Side-chain swaps in an antibody Fv against a polyketide cyclase

The target was a polyketide cyclase from Actinomycetes, possibly a single domain of the full protein. The site spanned strands, loops and a helical stretch, with a mix of charged and nonpolar surface. Nothing here rests on a binding experiment: structures and outcomes alike were computed.

Target sequence: MTIDIAAPQTRVWQILTAFEDYATWHPVLSLNGPVPDVAVGAELPMRLSGGVAGDQEFTGEIVEVDAPRRLAWQGGVPGVFLGRHSFDLVPLSEGITRFTDTERWSGSMAASVIAEHRTALEQEYTRSAEALKAVAEAHDA

Starting Fv: VH: EVTLKESGPALVKPTQTLTLTCTFSGFSRRRVRLNFGWIRQPPGKALEWLANIYWRDSKYYNPSLKNRLTISKDTSKNQVVLTMTNMDPVDTATYYCARIGQWSFDVWGQGTMVTVSS VL: DIQMTQSPSSLSASVGDRVTITCLASEDVLFFLAWYQQKPGKAPKLLIYAVLVLESGVPSRFSGSGSGTDYTLTISSLQPEDFATYYCQQNIGSHWTFGGGTKVEIK

In silico complex, binder last:
Amino acid sequence: MTIDIAAPQTRVWQILTAFEDYATWHPVLSLNGPVPDVAVGAELPMRLSGGVAGDQEFTGEIVEVDAPRRLAWQGGVPGVFLGRHSFDLVPLSEGITRFTDTERWSGSMAASVIAEHRTALEQEYTRSAEALKAVAEAHDA
Amino acid sequence: EVTLKESGPALVKPTQTLTLTCTFSGFSRRRVRLNFGWIRQPPGKALEWLANIYWRDSKYYNPSLKNRLTISKDTSKNQVVLTMTNMDPVDTATYYCARIGQWSFDVWGQGTMVTVSS
Amino acid sequence: DIQMTQSPSSLSASVGDRVTITCLASEDVLFFLAWYQQKPGKAPKLLIYAVLVLESGVPSRFSGSGSGTDYTLTISSLQPEDFATYYCQQNIGSHWTFGGGTKVEIK
Repeated sequence: MTIDIAAPQTRVWQILTAFEDYATWHPVLSLNGPVPDVAVGAELPMRLSGGVAGDQEFTGEIVEVDAPRRLAWQGGVPGVFLGRHSFDLVPLSEGITRFTDTERWSGSMAASVIAEHRTALEQEYTRSAEALKAVAEAHDA
Repeated sequence: EVTLKESGPALVKPTQTLTLTCTFSGFSRRRVRLNFGWIRQPPGKALEWLANIYWRDSKYYNPSLKNRLTISKDTSKNQVVLTMTNMDPVDTATYYCARIGQWSFDVWGQGTMVTVSS
Repeated sequence: DIQMTQSPSSLSASVGDRVTITCLASEDVLFFLAWYQQKPGKAPKLLIYAVLVLESGVPSRFSGSGSGTDYTLTISSLQPEDFATYYCQQNIGSHWTFGGGTKVEIK
């Protein structure tokens, strides 16, 4: 999933990493615990509402931080079904950022879950990227 | 090391309201807030899920018991409270509170037996 | 809501036997399935979550498998301490459901 956002890279990064504010813009995710440090190994206690697996609470983990260019986190159960999201921000110009969300799934049940639910998962990720774009472009001009 | 203990009346009369309290201790060193559920088991019968409460106060109830159940928590007292209205002899059961871990009830209280009879 | 049908309701087996308990969900529960053990007069104890992950301290003779709607708990070599009632439980979404239980008795 790749989209271009009419906002500076640093603004998109600030929104992407302000997990405590996700409930105000993210269509399905909200923080469900302490505000994490934006650092490798930090826990992301999250609530998922209205997604493919219905309403869920889970604890994700930040696995890569290269501010303001790259954030990766993962959630699920290692060995069973683990989803990894890698977010890349590439400045195309001073006020335009290319956002890419790369999803990778692993574990013994990954193939069967993805075979059944790929389209719905991709729609969730598209809605999330479009919401990020909307909130980033709507900030004080 | 987290422990849970249920408390409440051992006997209630039909139509009365049952109030059960779960007191938790031995707080986890993890940064994740604690989430809880209530489960009951009539003598000799299967476990039945009643309700869940999450640390940001979202609440979910067994739909077959809707309108009879209320779950709440008081974090200042380390308590989770279940209220069940209009008790009937069929509600006689052991009532358990449990901690919600990742996709499971990973810590259980010892349970408290509640008998509903006239 | 999702119904969980557990079979058999009871079984008798000898020490050393391989025991298999099945759980059928009325809908796809993905990987949101747990197994519990309960001994008489005691609270249930978590054995397995996410279909196949053993809770800490659970012996390796216990294993879980399955996907979609069909799930299995296996005890590879039954021990005297394993006679108990076993429950499956789905935890997808907001309404959780237990199976009816399987009582395992030693012959």

Binder residues carry H: for the heavy chain or L: for the light chain, and residues without a prefix belong to the target. Numbering runs sequentially along each chain and follows no antibody scheme.

In the starting model, the heavy chain met the target's Asn32 loop and the charged strand residues Glu43, Arg47 and Glu57, while H:Trp103 lay against Phe58, Gly76 and Val77. The light chain covered Ala53 and a nonpolar patch that included Val77, Val80, Phe81, Met109 and Val113. Each round was built on, and compared with, the best variant up to that point, called the working design.

Round 1. H:Arg56Tyr + L:Leu30Ile was predicted to be harmless but brought no gain, so the starting Fv remained the working design. In CDR-H2, arginine had hydrogen-bonded to Ser30, Asn32 and the Leu31 backbone. Tyrosine instead lay along Leu31, Asn32 and Gly33, with hydrogen bonds to Asn32 and the Gly33 backbone. In CDR-L1, isoleucine kept leucine's contact with Val113 but lost Ala53 and His117. Gains and losses may have offset each other.

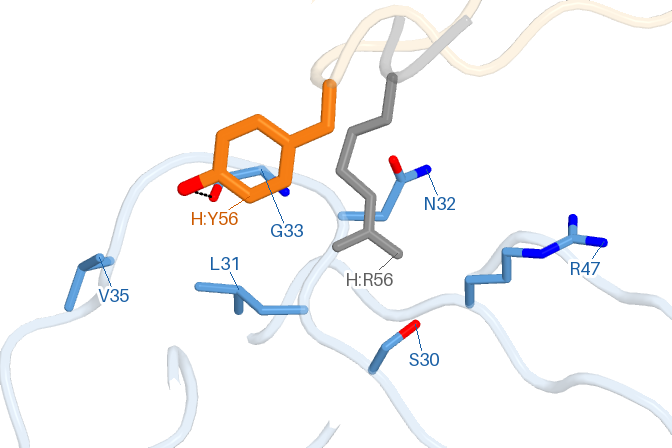
H:Arg56Tyr beside target Ser30, Leu31, Asn32 and Gly33, with the old side chain gray, the new one orange and target residues blue. Here and below, any dashes link polar atoms that lie close in one sampled model; the text goes by what most predictions agree on, which may be fewer bonds.

Round 2. H:Gln102Lys + L:Gly93His ranked about level and was not kept. The CDR-H3 glutamine had only grazed Thr59, and lysine found no lasting partner. In CDR-L3, histidine rested on Gly54, where glycine had offered little contact. Neighbouring L:Ile92 gained backbone hydrogen bonds to Asp55 and Gln56, while L:Ala50 lost Val77. Added contacts did not guarantee a higher rank.

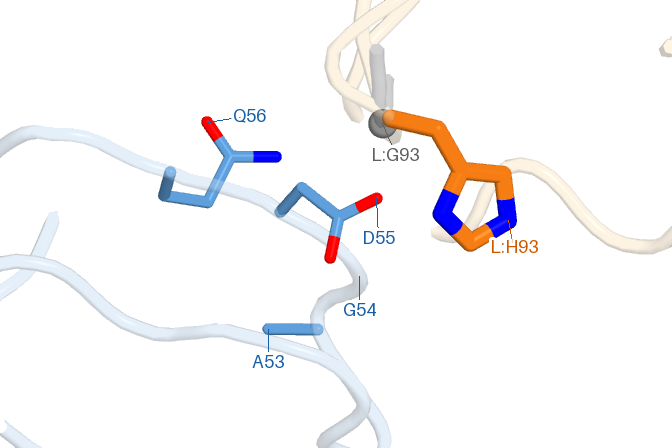
L:Gly93His with target Ala53, Gly54, Asp55 and Gln56.

Round 3. L:Leu30Met came out ahead in the prediction and gave the new working design. Methionine touched Ala53, Val113 and His117, just as leucine had, and L:Ser94 picked up a hydrogen bond to Asp55. As the only swap, it earned the credit. A plausible reading is that a flexible, unbranched side chain settled more comfortably between the target's loop and helix.

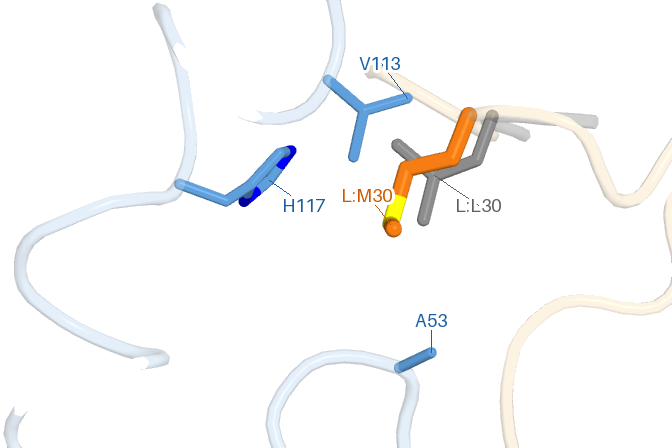
L:Leu30Met with target Ala53, Val113 and His117.

Round 4. H:Tyr54Glu was predicted to be tolerated, without benefit, and was left behind. This CDR-H2 tyrosine had only brushed Glu57. Glutamate formed a salt bridge with Arg47 but also sat close to the negative charge of Glu57, so repulsion may have cancelled the attraction. Elsewhere, H:Arg33 gained a salt bridge to Glu57 and L:Ser94 lost its bond to Asp55.

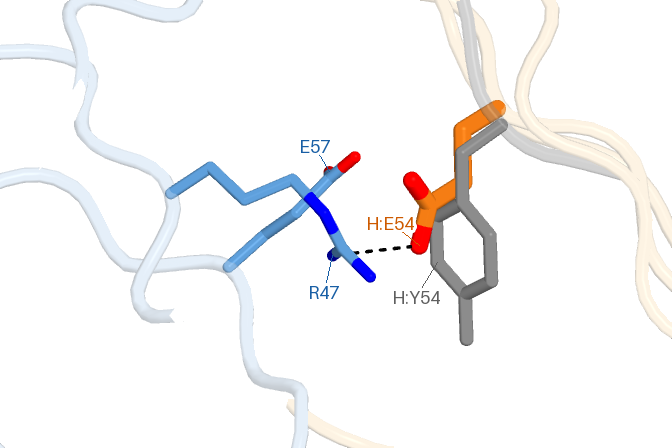
H:Tyr54Glu with target Arg47 and Glu57.

Round 5. H:Trp55Ser + L:Ala50Met was predicted to be severely damaging and was discarded. The CDR-H2 tryptophan had covered Asn32 and Gly33 and hydrogen-bonded to the Asn32 backbone, while the CDR-L2 alanine had sat against Val77. The variant could not be placed reliably on the target, leaving no new contacts to interpret. Loss of the ring, crowding near Val77, or both could have been responsible.

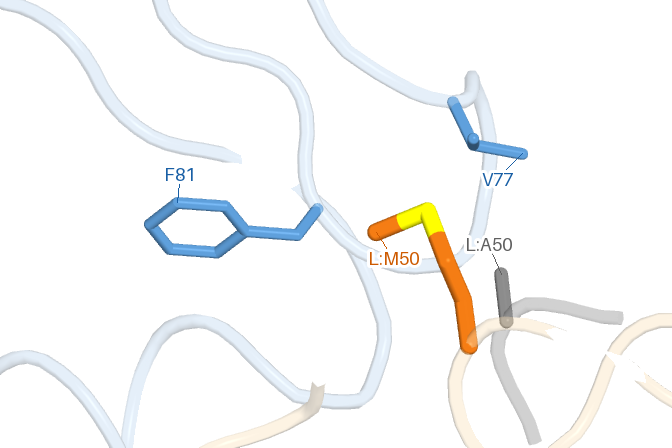
L:Ala50Met with target Val77 and Phe81.

Round 6. H:Trp55Phe + H:Arg56Ser came out about even, and the working design stood. Phenylalanine gave up tryptophan's hydrogen bond but spread over Asn32, Gly33 and Pro34. Serine hydrogen-bonded to Asn32, which arginine only skimmed in the working design. A smaller aromatic ring therefore seemed adequate on this loop, at least with serine beside it.

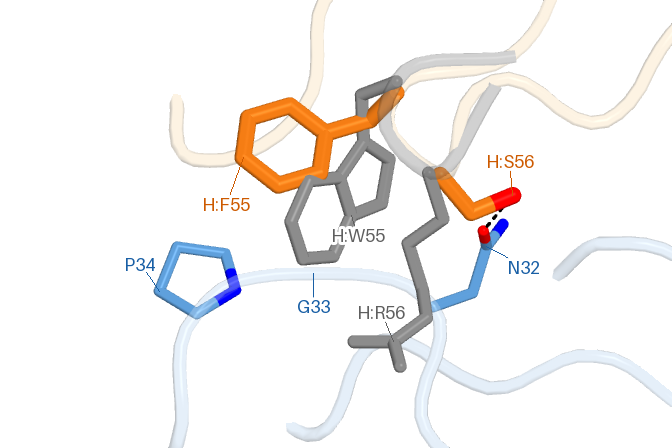
H:Trp55Phe + H:Arg56Ser at target Asn32, Gly33 and Pro34, with the old binder overlaid on the new pose.

Round 7. H:Trp55His + L:Ile92Val underperformed in silico and was dropped. Histidine contacted Asn32, Gly33 and Pro34, as phenylalanine had, and likewise lacked tryptophan's hydrogen bond. In CDR-L3, the shorter valine hardly reached Ala53, against which isoleucine had rested. Either the more polar ring or the reduced packing might have caused the decline.

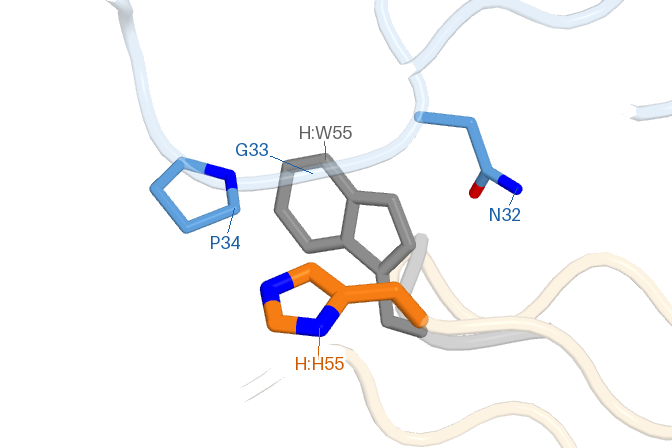
H:Trp55His at target Asn32, Gly33 and Pro34, with the old binder overlaid on the new pose.

Round 8. H:Asn35Arg was predicted to be neutral and was not carried forward. This CDR-H1 asparagine had no stable contact in the working design, whereas arginine formed a salt bridge with Glu57, and nearby H:Arg33 engaged Thr59. Pairing charges means stripping away water and restraining a long side chain, costs that may have consumed the benefit.

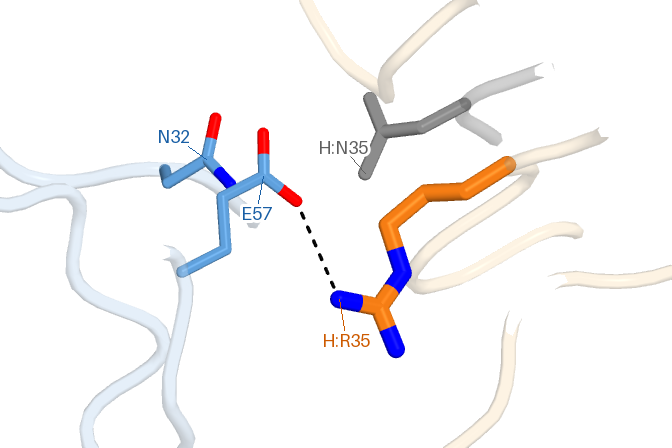
H:Asn35Arg with target Asn32 and Glu57.

Round 9. H:Ser58Lys + L:Trp96Tyr ranked higher, and both swaps entered the working design. In CDR-H2, serine and lysine alike made only glancing contact with Arg47. In CDR-L3, neither tryptophan nor tyrosine touched the target consistently. The contacts did not explain the gain, and neither swap could be credited alone.

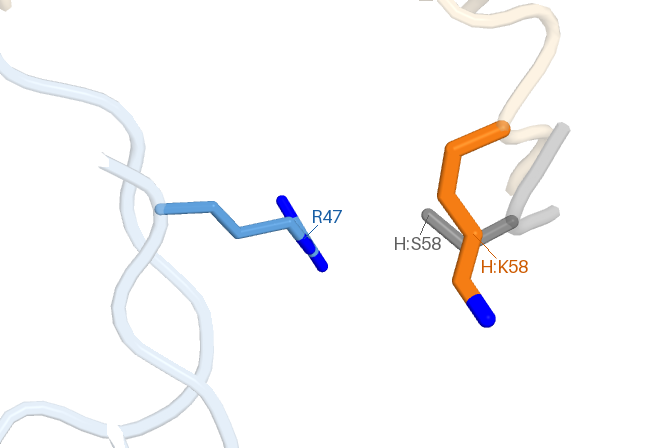
H:Ser58Lys with target Arg47.

Round 10. L:Asn91Leu + L:Ile92Tyr left the ranking essentially unchanged and was set aside. Both CDR-L3 positions kept their hydrogen bonds to Gln56, which came from the binder's backbone and so could survive a change of side chain. Tyrosine preserved the packing against Ala53 and added a hydrogen bond to the Val52 backbone, with no evident reward.

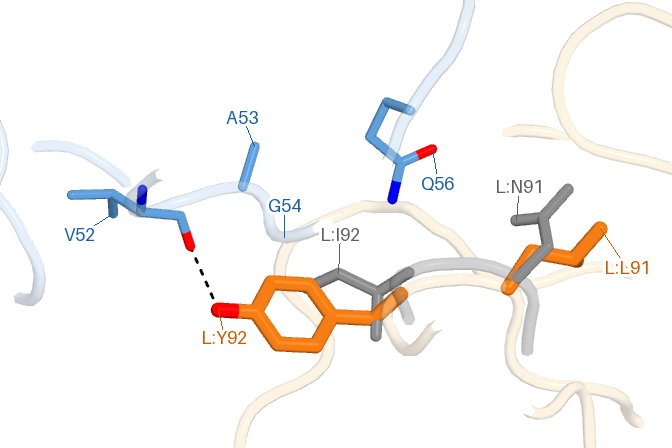
L:Asn91Leu + L:Ile92Tyr with target Val52, Ala53, Gly54 and Gln56.

Round 11. H:Tyr54Phe + L:Ile92Val was predicted to be harmless, but did not displace the working design. Phenylalanine leaned on Glu57 as tyrosine had, suggesting that the hydroxyl was dispensable. Valine held on to Ala53 this time, though its backbone bond to Gln56 disappeared. That cast suspicion on histidine in round 7, although the partner swap and background differed.

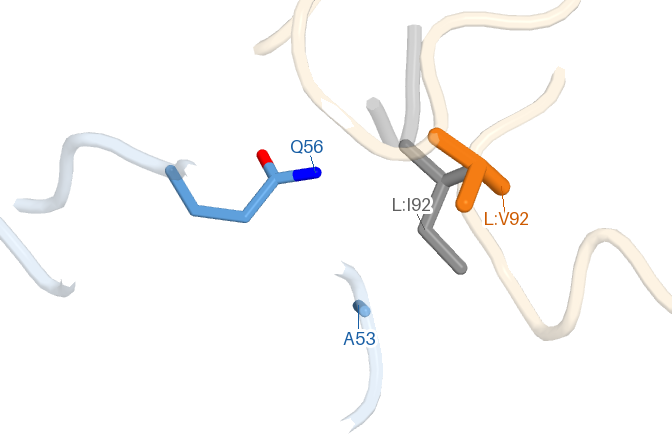
L:Ile92Val with target Ala53 and Gln56.

Round 12. L:Asn91Leu + L:Ile92Lys outperformed the working design in silico and replaced it. The backbone bonds to Gln56 persisted, and lysine lay against Ala53, presumably using its hydrocarbon stem. H:Trp103 gained a hydrogen bond to Gln56 and L:Leu52 reached Met109, while L:Phe31 lost Val80. This variant differed from round 10 only at L:92, so lysine was favored over tyrosine alongside L:Leu91, though its own contacts did not show why.

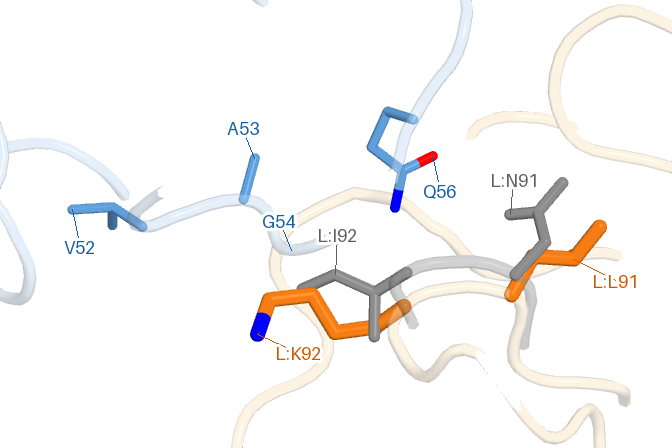
L:Asn91Leu + L:Ile92Lys at target Val52, Ala53, Gly54 and Gln56, with the old binder overlaid on the new pose.

Round 13. H:Lys58Ser + L:Lys92Phe came out behind in the prediction, so both lysines stayed. The restored serine, like lysine, scarcely met Arg47. Phenylalanine pressed against Val52 and Ala53 but lost the backbone bond to Gln56, and L:Met30 slipped off Ala53. The ring may have disturbed the local fit, but undoing part of round 9 could also have mattered.

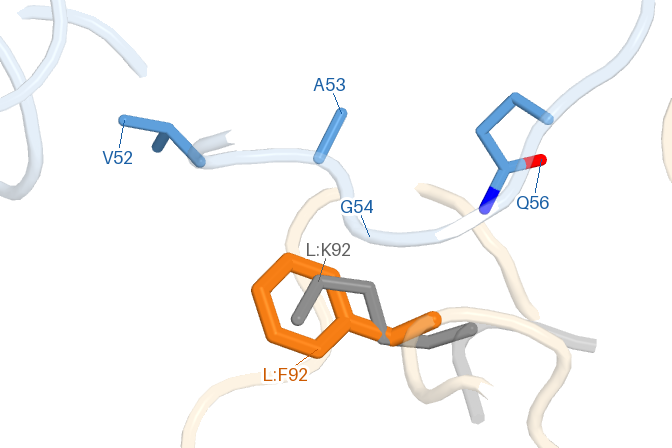
L:Lys92Phe with target Val52, Ala53, Gly54 and Gln56.

Round 14. L:Phe31Glu + L:Phe32Thr ranked far lower and was rejected. In CDR-L1, L:Phe31 had nestled against Phe81 and Met109, and L:Phe32 against Ala53 and Gln56. No trustworthy arrangement of the complex emerged after the swaps. Removing both rings and offering a charge to a nonpolar patch probably undermined the interface, though the two effects were not separated.

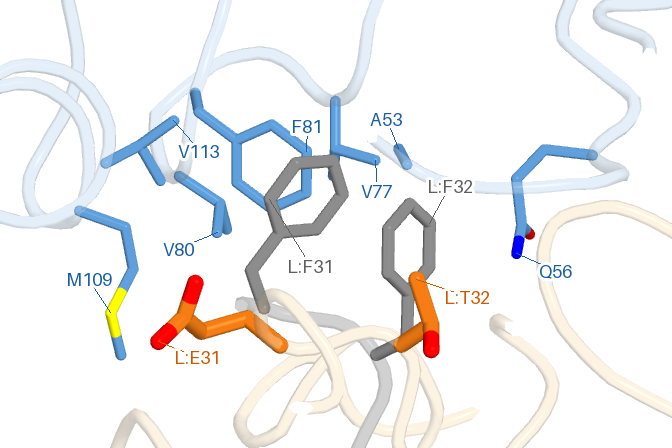
L:Phe31Glu + L:Phe32Thr with target residues including Ala53, Gln56, Phe81 and Met109.

The best design overall came from round 12 and carried H:Ser58Lys + L:Leu30Met + L:Asn91Leu + L:Ile92Lys + L:Trp96Tyr. It ranked far higher than the starting Fv, and its interface was predicted with moderate confidence.

Final Fv: VH: EVTLKESGPALVKPTQTLTLTCTFSGFSRRRVRLNFGWIRQPPGKALEWLANIYWRDKKYYNPSLKNRLTISKDTSKNQVVLTMTNMDPVDTATYYCARIGQWSFDVWGQGTMVTVSS VL: DIQMTQSPSSLSASVGDRVTITCLASEDVMFFLAWYQQKPGKAPKLLIYAVLVLESGVPSRFSGSGSGTDYTLTISSLQPEDFATYYCQQLKGSHYTFGGGTKVEIK

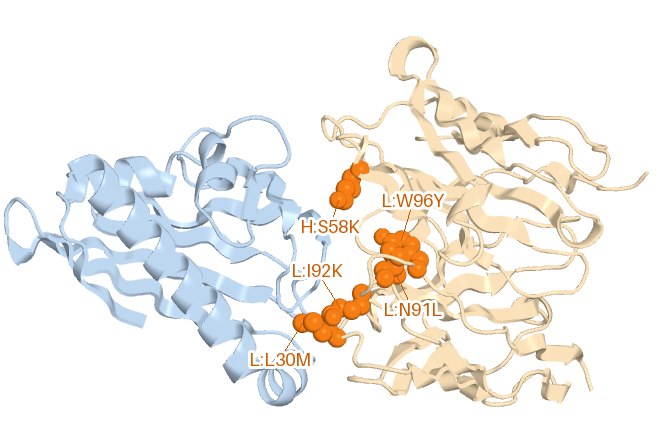
The whole final complex, with the target pale blue, the binder pale orange and side chains that differ from the start as orange spheres.

Taken together, the predictions favored nonpolar side chains over the target's hydrophobic surface: L:Phe31 on Phe81 and Met109, L:Phe32 on Ala53, and H:Trp103 on Phe58 and Val77, with small L:Ala50 alongside. Methionine was preferred to leucine at L:30. CDR-L3 did best with L:Leu91 and L:Lys92, whose backbones bonded to Gln56, and the pair H:Lys58 and L:Tyr96 helped for unclear reasons. On the Asn32 loop, the models favored a broad aromatic at H:55, either tryptophan or, next to H:Ser56, phenylalanine.

The charged strands were served by H:Arg31 at Glu43, H:Arg33 and H:Asn35 at Glu57, and H:Tyr60 at Arg47, and swaps that introduced salt bridges there brought no predicted gain. The combinations most worth avoiding were serine at H:55 with methionine at L:50, and charged or polar replacements for both CDR-L1 phenylalanines.